The target was an alkylhydroperoxidase-like protein of the AhpD family, from the Bacteroidota/Chlorobiota group.

Target sequence: MVTINSFPNEAGLNKKNKSYLEYFNKRLGRTPNLLVTMMHSDQALSTYYTFHSRKTSLSKREIEAITLTVSQHNGAMYCLSAHTMIAKLNGFSDENILELRRASASFDSKLEALVKLAVYLARHTNSIDNSLLDNFFAAGYTKEHLIDMLQVIGDTVITNITGRVFQIPIDYPPAKELW

Starting nanobody, numbered sequentially along the chain: QVQLVESGGGLVQAGGSLRLSCAVSGRTSGILAVGWFRQAPGKEREFVATIIWYFNGILYADSVKGRFTISRDTAKNMVFLQMNSLKIEDTALYYCAVRQNLDPSSFQDPKDYSYWGQGTQVTVSS

Predicted complex (target, then binder):
Amino acid sequence: MVTINSFPNEAGLNKKNKSYLEYFNKRLGRTPNLLVTMMHSDQALSTYYTFHSRKTSLSKREIEAITLTVSQHNGAMYCLSAHTMIAKLNGFSDENILELRRASASFDSKLEALVKLAVYLARHTNSIDNSLLDNFFAAGYTKEHLIDMLQVIGDTVITNITGRVFQIPIDYPPAKELW
Amino acid sequence: QVQLVESGGGLVQAGGSLRLSCAVSGRTSGILAVGWFRQAPGKEREFVATIIWYFNGILYADSVKGRFTISRDTAKNMVFLQMNSLKIEDTALYYCAVRQNLDPSSFQDPKDYSYWGQGTQVTVSS
Repeated sequence: MVTINSFPNEAGLNKKNKSYLEYFNKRLGRTPNLLVTMMHSDQALSTYYTFHSRKTSLSKREIEAITLTVSQHNGAMYCLSAHTMIAKLNGFSDENILELRRASASFDSKLEALVKLAVYLARHTNSIDNSLLDNFFAAGYTKEHLIDMLQVIGDTVITNITGRVFQIPIDYPPAKELW
Repeated sequence: QVQLVESGGGLVQAGGSLRLSCAVSGRTSGILAVGWFRQAPGKEREFVATIIWYFNGILYADSVKGRFTISRDTAKNMVFLQMNSLKIEDTALYYCAVRQNLDPSSFQDPKDYSYWGQGTQVTVSS
């Protein structure tokens, strides 16, 4: 079995990646482990961070709801741990977060429609459920929101798979395990 | 809704060590960061160190790097400031403070901290 090092050798980082390391260390006091892992590539972090920082029609709460739902589906404990804390900062209770991880939101019917569609799309890459789409639009979402939700799902899958493949050590409070 | 109680201040000789504690209680679920600030007589309150709660990022003022260590006990909601190699210039009233603000400003600005303790006096003698 080949063991993959989670982090690149710091001496071998190019100028762009070193600038990102300085940037996050200055703002946050350290660089999140996931972002350091992306520095194995000369270009991946800069491209990903630009994409991740995109303007969107979705609120921060909607982004976190999708991210928690998709991350639970993919069993991504690194991303679940990071986004549990970010979700709390955006007003979700612990109980809300556990619901979202189960692709449910009894406390918010609009978010319910959002996460039901998000988990379906994360599971079923070759099919469409028209009733879930109808519910999404009936909740007041638009085609613009749908495109933006697909970008959040894609963003989430990038980080979920990166965390799994590189076995990235969790540098956030660990999320509760769910079965 | 958040309460902070500092302890561990006192009189210490230059070159000595002291450990400050900050007990954080109340509604702690939305804490973004816990920081230490200090104020010497006749001076403005200045940043010493902060720990970013959700991520364990740590920032120090340049004047204390290598001498002070901030840490936390998550189970007890305690934050500590281990102060080594103390100098006369470290004499001040030391405050802990909580930031719950999501704005993208610096973690070093006291204006961005919502709740403050009463302070604990540290006096360094020659």

All structures and binding effects described here were predicted by computation, not measured in a laboratory.

## Round 1: Ser29→Arg/Ile58→Gly

In the starting binder, Ser29 of CDR1 grazed target Lys88, and Ile58 of CDR2 grazed target Leu28 and Gly29. For Ser29→Arg/Ile58→Gly, predicted binding was lower, and the starting design remained the current lead. No reliable bound structure emerged. Arginine may have been repelled by the target lysine, or glycine may have loosened CDR2.

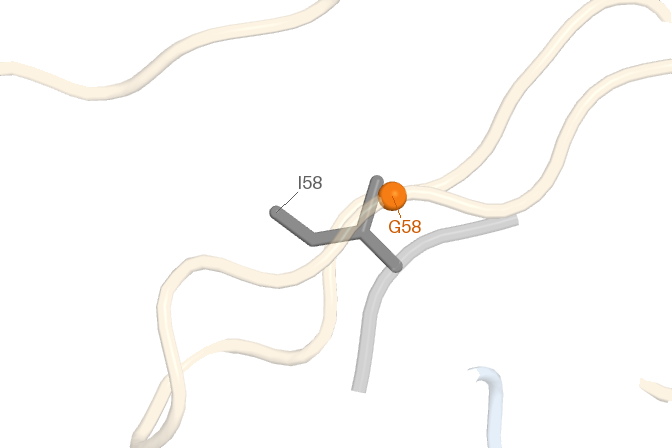
Ile58→Gly, with no target residue near enough to draw; close-ups show the old side chain in gray, the new in orange and target residues in blue. Dashes in these pictures mark polar contacts in a single prediction; the discussion ignores those that don't recur across predictions.

## Round 2: Gly57→Asp

Binder Gly57 in CDR2 lay at the edge of the target's Leu28–Gly29–Arg30 stretch. Introducing Gly57→Asp gave looser predicted binding, and it was dropped. The variant could not be placed confidently on the target. An acid near target Arg30 might have seemed attractive, and the contacts did not explain the loss.

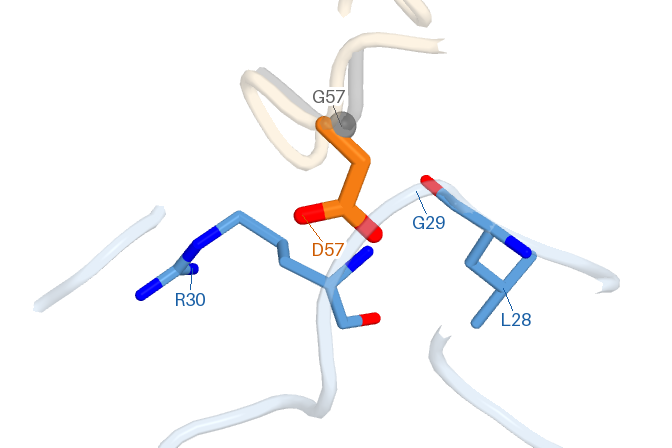
Gly57→Asp, laid onto the earlier pose beside target Leu28, Gly29 and Arg30.

## Round 3: Asn56→Thr/Gly57→Ile

Binder Asn56 lightly touched target Arg30, next to the marginal contacts of Gly57. Against the current lead, Asn56→Thr/Gly57→Ile was predicted to leave a poorer binder and was set aside. Its position on the target was uncertain. Two adjacent β-branched residues may have strained the CDR2 turn.

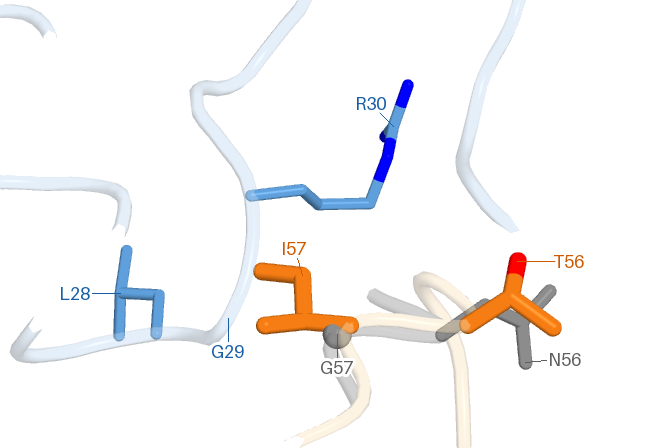
Asn56→Thr/Gly57→Ile, laid onto the earlier pose near target Leu28, Gly29 and Arg30.

## Round 4: Gly30→Ser/Phe55→Arg

Binder Gly30 in CDR1 brushed target Leu89, while Phe55 in CDR2 packed against target Leu28, Arg30, Pro32 and Tyr172. Carrying Gly30→Ser/Phe55→Arg, the binder was impaired in predicted binding, so the lead stood. No dependable complex was obtained. Trading an aromatic ring for a positive charge beside target Arg30 was a plausible cause, although neither change was isolated.

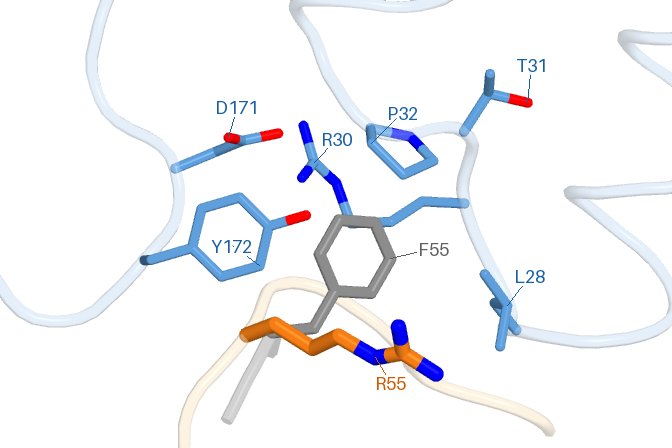
Phe55→Arg, laid onto the earlier pose among target residues including Leu28, Arg30, Pro32 and Tyr172.

## Round 5: Phe107→Leu

Binder Phe107 in CDR3 made only glancing contact with target Arg27 and Leu28. The Phe107→Leu variant had higher predicted affinity and became the current lead.

Leu107 packed against both residues and formed a backbone-to-backbone hydrogen bond with target Lys26. The backbone of binder Leu102 also bonded to target Arg27. In CDR2, Phe55 gained contact with target Asp171, while Tyr54 and Leu59 gave up some packing. The smaller side chain probably let CDR3 settle close enough for the main chains to pair.

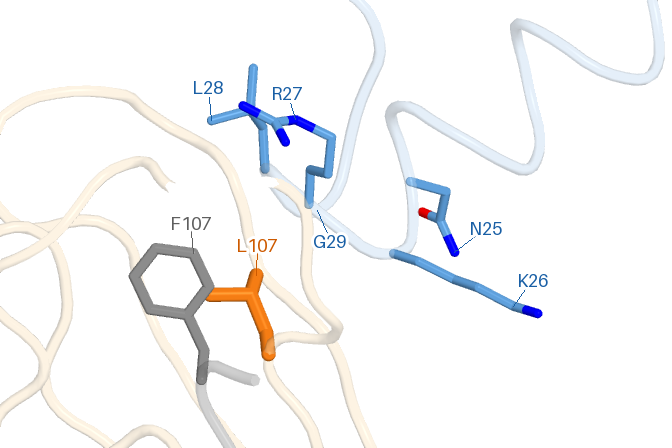
Phe107→Leu beside target residues Asn25 to Gly29.

## Round 6: Leu59→Phe/Ser105→Thr/Leu107→Tyr

Binder Leu59 in CDR2 skimmed target Asn25, Ser105 in CDR3 skimmed target Lys26 and Arg27, and Leu107 held its new contacts. Against the target, Leu59→Phe/Ser105→Thr/Leu107→Tyr made for a worse predicted binder and was not kept.

Phe59 packed on target Leu28 and Gly29, and binder Tyr54 reached target Lys88, but Thr105 made no lasting contact. Tyr107 bonded to the backbone of target Arg27 while losing leucine's packing and main-chain pairing. The bond from binder Leu102 also disappeared, suggesting that the added contacts could not repay a displaced CDR3.

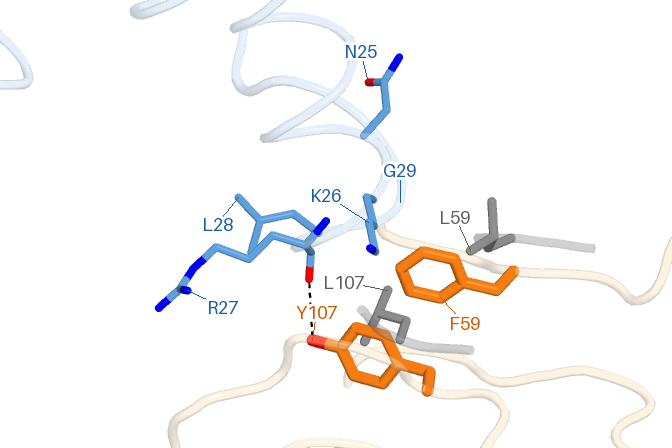
Leu59→Phe and Leu107→Tyr near target residues Asn25 to Gly29.

## Round 7: Tyr54→Val/Gly57→Lys

Binder Tyr54 rested on target Met85 and Pro173, and Gly57 still bordered target Leu28 to Arg30. For Tyr54→Val/Gly57→Lys, predicted binding was far lower, and the pair was discarded. The model found no convincing placement. Valine may have been too short to replace the ring's packing, but its effect could not be separated from that of lysine.

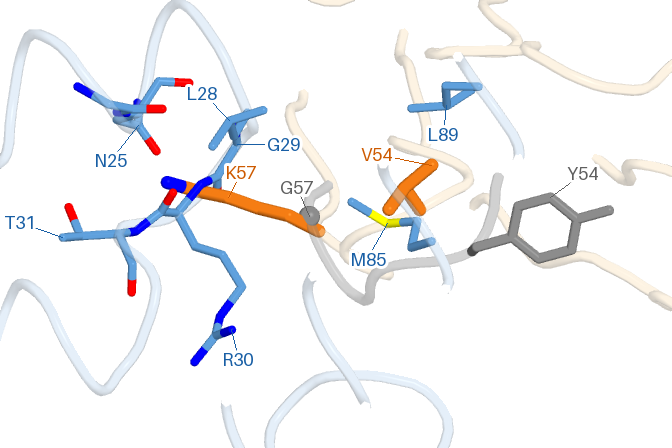
Tyr54→Val/Gly57→Lys, laid onto the earlier pose near target residues including Leu28, Gly29, Arg30, Met85 and Leu89.

## Round 8: Ile52→Val/Pro104→Ile

Binder Ile52 in CDR2 packed on target Leu28, and Pro104 in CDR3 lay loosely against target Tyr23 and Arg27. Introducing Ile52→Val/Pro104→Ile left predicted binding about steady, and the lead was retained. Val52 preserved the Leu28 contact and Ile104 packed on target Arg27, but binder Leu102 lost its hydrogen bond to that arginine. Gain and loss may have cancelled.

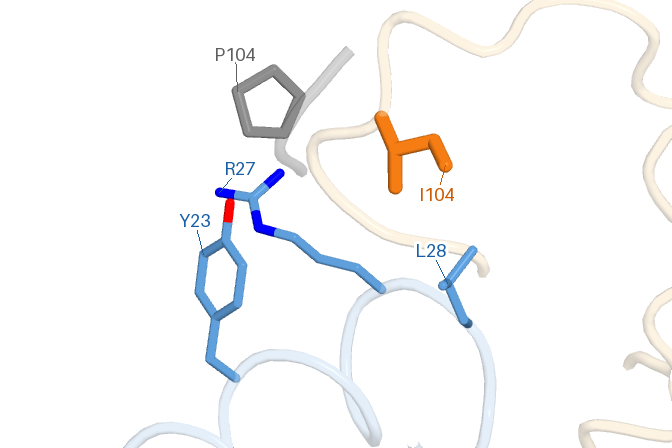
Pro104→Ile beside target Tyr23, Arg27 and Leu28.

## Round 9: Phe55→Tyr/Leu102→Val/Leu107→Ser

Binder Phe55 packed on target Arg30, Pro32, Asp171 and Tyr172. Leu102 bonded to target Arg27 and packed on Leu89, while Leu107 engaged target Lys26 to Leu28. Against the current lead, Phe55→Tyr/Leu102→Val/Leu107→Ser was predicted to leave a much poorer binder and was rejected. No trustworthy structure resulted. Shrinking both leucines probably removed nonpolar support from CDR3, though the added hydroxyl at 55 could also have mattered.

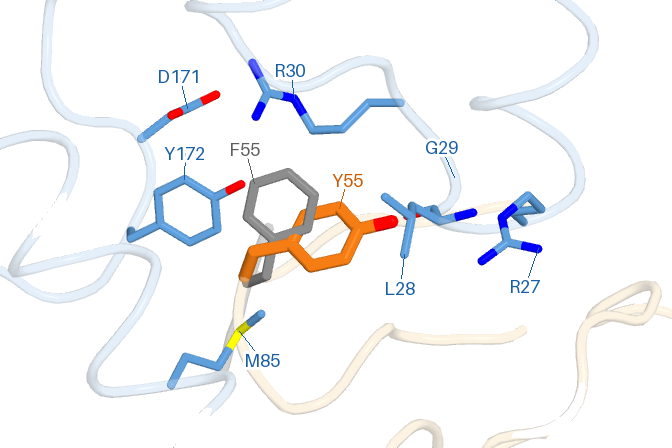
Phe55→Tyr, laid onto the earlier pose near target residues including Arg30, Met85, Asp171 and Tyr172.

## Round 10: Leu59→Trp/Asp103→Glu/Ser105→Gly

Binder Asp103 in CDR3 hydrogen-bonded through its backbone to target Arg27, whereas Leu59 and Ser105 met the target only lightly. Carrying Leu59→Trp/Asp103→Glu/Ser105→Gly, the binder was greatly impaired in predicted binding, and the lead was unchanged. The binding mode was unresolved. A longer acid and a flexible glycine might have unsettled CDR3, or tryptophan might have crowded the edge of the site.

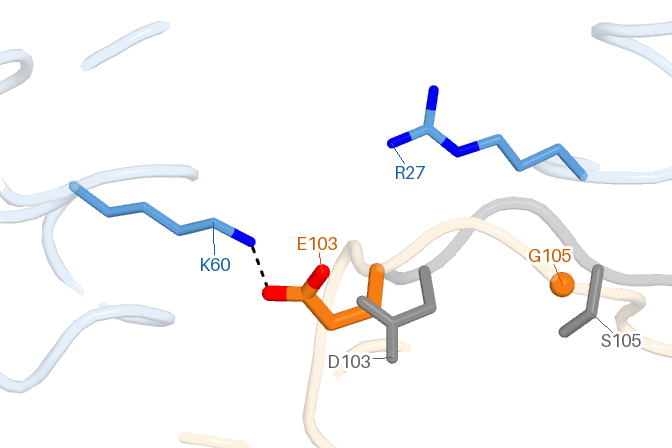
Asp103→Glu and Ser105→Gly with target Arg27 and Lys60.

## Round 11: Ser29→Asn/Ile58→Gly/Ser105→Thr

All three binder residues were peripheral: Ser29 by target Lys88 and Leu89, Ile58 by target Leu28 and Gly29, and Ser105 by target Lys26 and Arg27. The Ser29→Asn/Ile58→Gly/Ser105→Thr variant had far lower predicted affinity and was dropped. It could not be reliably positioned, and such faint contacts did not account for the decline. Glycine at 58, shared with round 1, may have destabilized CDR2.

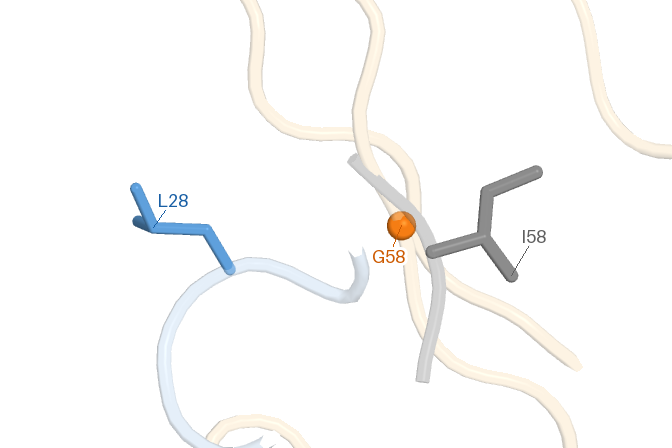
Ile58→Gly near target Leu28.

## Round 12: Tyr54→Val/Phe55→Trp

These neighboring binder rings covered target Met85 and Pro173 (Tyr54) and target Arg30, Pro32, Asp171 and Tyr172 (Phe55). Against the target, Tyr54→Val/Phe55→Trp made for a far worse predicted binder and was not pursued. No credible complex formed in the model. Both variants with Val54 had now fallen sharply, hinting that this position needed a large side chain.

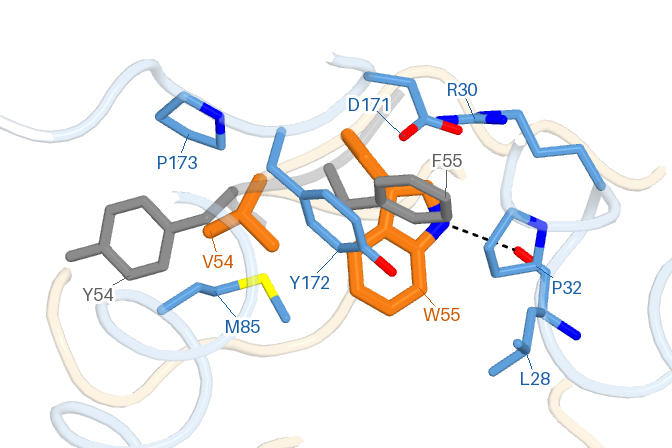
Tyr54→Val and Phe55→Trp among target residues including Arg30, Met85, Tyr172 and Pro173.

## Round 13: Leu32→Tyr/Pro104→Ala

Binder Leu32 in CDR1 packed on target Leu89, and Pro104 remained just within reach of target Tyr23 and Arg27. For Leu32→Tyr/Pro104→Ala, predicted binding was higher, and this variant became the current lead.

Tyr32 packed on both target Leu28 and Leu89 and hydrogen-bonded to the Leu28 backbone, while Ala104 only grazed target Arg27. Binder Arg27 and Arg99 gained bonds to the backbones of target Lys88 and Arg27, respectively, and binder Ser106 packed on target Lys26. Binder Ile52 and Phe55 lost some packing. Tyrosine plausibly helped by bridging two leucines, though removing proline may also have relaxed CDR3.

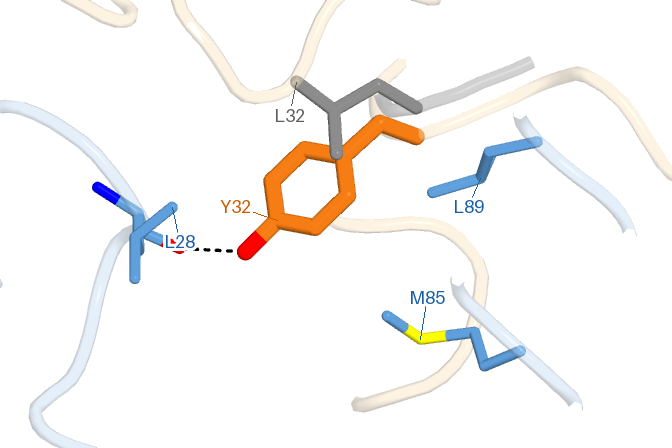
Leu32→Tyr with target Leu28, Met85 and Leu89.

## Round 14: Tyr32→Phe/Phe55→Trp

Binder Tyr32 bridged the two target leucines and bonded to the Leu28 backbone, while Phe55 now packed only on target Arg30. Introducing Tyr32→Phe/Phe55→Trp gave looser predicted binding, so Tyr32 and Phe55 stayed.

Phe32 kept the packing but lacked the hydroxyl for the bond. Trp55 bonded to that backbone instead and packed on target Arg30, Met85 and Tyr172. However, binder Arg27, Arg99 and Leu102 all lost hydrogen bonds. Either substitution could have shifted the binder, and the extra packing apparently did not compensate.

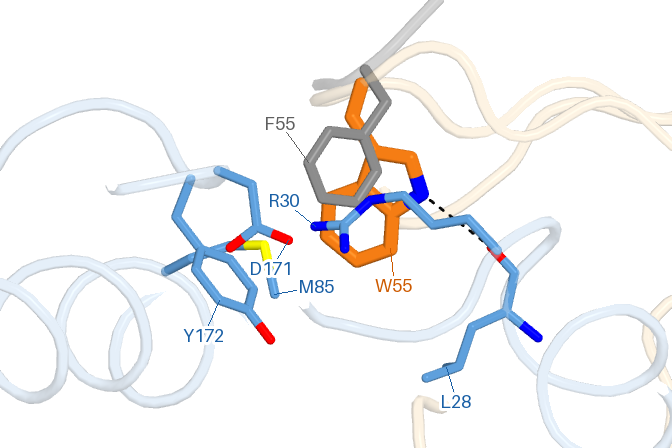
Phe55→Trp among target Leu28, Arg30, Met85, Asp171 and Tyr172.

## Round 15: Gly30→Ser/Gly57→Lys

Binder Gly30 lay lightly against target Lys88 and Leu89, and Gly57 no longer had a persistent contact. Against the current lead, Gly30→Ser/Gly57→Lys was predicted to leave a much better binder, and it took over as lead.

Ser30 packed on target Leu89, and Lys57 lay along target Gly29 and bonded to its backbone. Binder Ser29 packed on target Lys88, while binder Arg27 moved its bond from the backbone of target Lys88 to that of Gly91. Both substitutions had appeared in losing variants, in rounds 4 and 7. Their partners there, or the earlier surroundings, had probably masked their value.

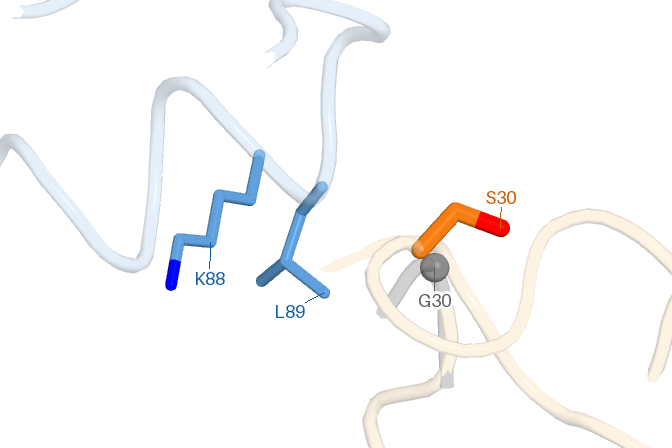
Gly30→Ser beside target Lys88 and Leu89.

## Round 16: Thr28→Ile/Trp53→Leu/Ser105→Asp

Binder Thr28 in CDR1 and Trp53 in CDR2 had no stable target contacts, and Ser105 only brushed target Lys26 and Arg27. Carrying Thr28→Ile/Trp53→Leu/Ser105→Asp, the binder was improved in predicted binding, and all three substitutions entered the current lead.

Asp105 formed a salt bridge with target Arg27, while Ile28 and Leu53 stayed clear of the target. Binder Tyr54 exchanged packing on target Pro173 for Leu89. The charge pair was the most direct explanation, although indirect effects of the other two changes remained possible.

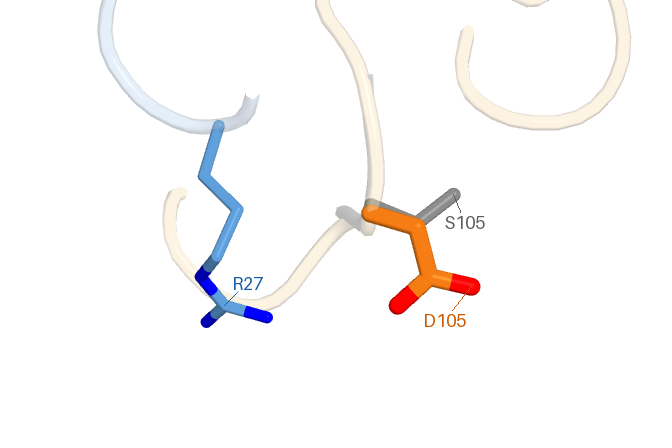
Ser105→Asp beside target Arg27.

## Round 17: Ala104→Ile

Binder Ala104 by now hydrogen-bonded through its backbone to target Arg27. The Ala104→Ile variant had lower predicted affinity, and alanine was retained. Ile104 kept the bond and added packing on the arginine, so the contacts did not explain the decline. A β-branched residue may have strained the loop; the same packing had brought no net gain in round 8.

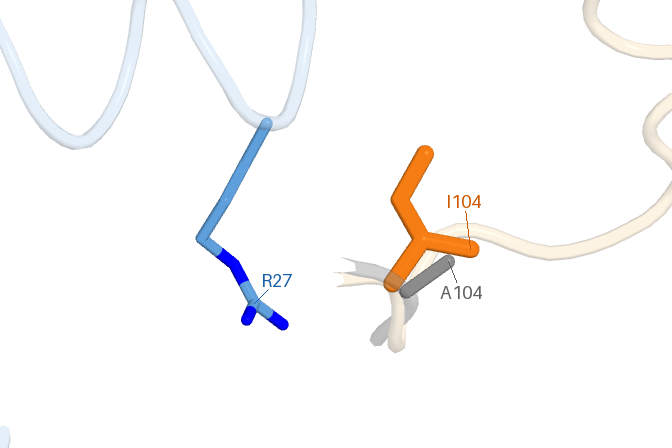
Ala104→Ile beside target Arg27.

## Round 18: Asp105→Trp/Leu107→Trp

Binder Asp105 held the salt bridge to target Arg27, and Leu107 packed on target Arg27 and Leu28 while pairing with the Lys26 backbone. Against the target, Asp105→Trp/Leu107→Trp made for a far worse predicted binder and was discarded.

Trp105 scarcely met the target, and the salt bridge was gone. Trp107 kept the main-chain pairing, packed on target Lys26 and added bonds to the Asn25 and Lys26 backbones, but left Arg27 and Leu28. Losing both side-chain holds on target Arg27 probably outweighed these gains.

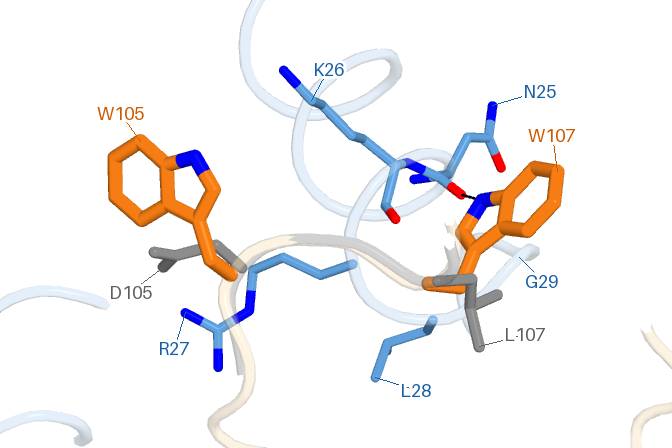
Asp105→Trp/Leu107→Trp near target residues Asn25 to Gly29.

## What the predictions favored

The best design was the lead from round 16, with a confidently modelled interface and far better predicted binding than the start. It carried Thr28→Ile/Gly30→Ser/Leu32→Tyr/Trp53→Leu/Gly57→Lys/Pro104→Ala/Ser105→Asp/Leu107→Leu's gain from round 5 in the form of Phe107→Leu.

Final sequence: QVQLVESGGGLVQAGGSLRLSCAVSGRISSIYAVGWFRQAPGKEREFVATIILYFNKILYADSVKGRFTISRDTAKNMVFLQMNSLKIEDTALYYCAVRQNLDADSLQDPKDYSYWGQGTQVTVSS

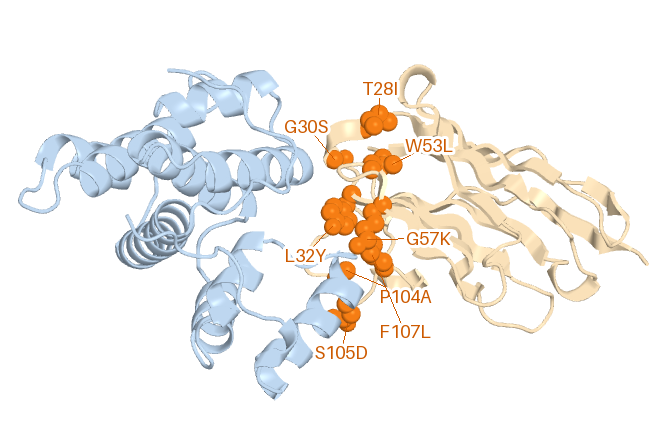
The final complex, with the target in pale blue, the binder in pale orange and side chains that differ from the start as orange spheres.

The predictions favored a binder that gripped target Lys26 to Gly29, above all Arg27. The backbones of binder residues 102 to 104 bonded to this arginine, Asp105 paired with its charge, and Leu107 packed against it. Binder Asp103 and Asn101 engaged target Lys60, so acidic and polar groups suited this basic region. Exposed target backbone offered further hydrogen bonds, at Lys26 for binder Leu107, Arg27 for Arg99, Leu28 for Tyr32, Gly29 for Lys57 and Gly91 for binder Arg27.

The nonpolar surface of target Leu28, Met85, Ile86 and Leu89 was covered by binder Tyr32, Tyr54 and Leu102, with Phe55 extending to target Arg30 and Tyr172. The favored side chains were a hydroxyl-bearing ring at 32, aromatic rings at 54 and 55, leucines at 102 and 107, and small residues at 30 and 104.

Single substitutions argued against phenylalanine at 107, isoleucine at 104 and aspartate at 57. Combined substitutions argued less directly against valine at 54, glycine at 58, replacing Phe55, and other large rings at 105 or 107. Overall, the predictions favored added contacts mainly when the existing hold on target Arg27 and Leu28 was preserved.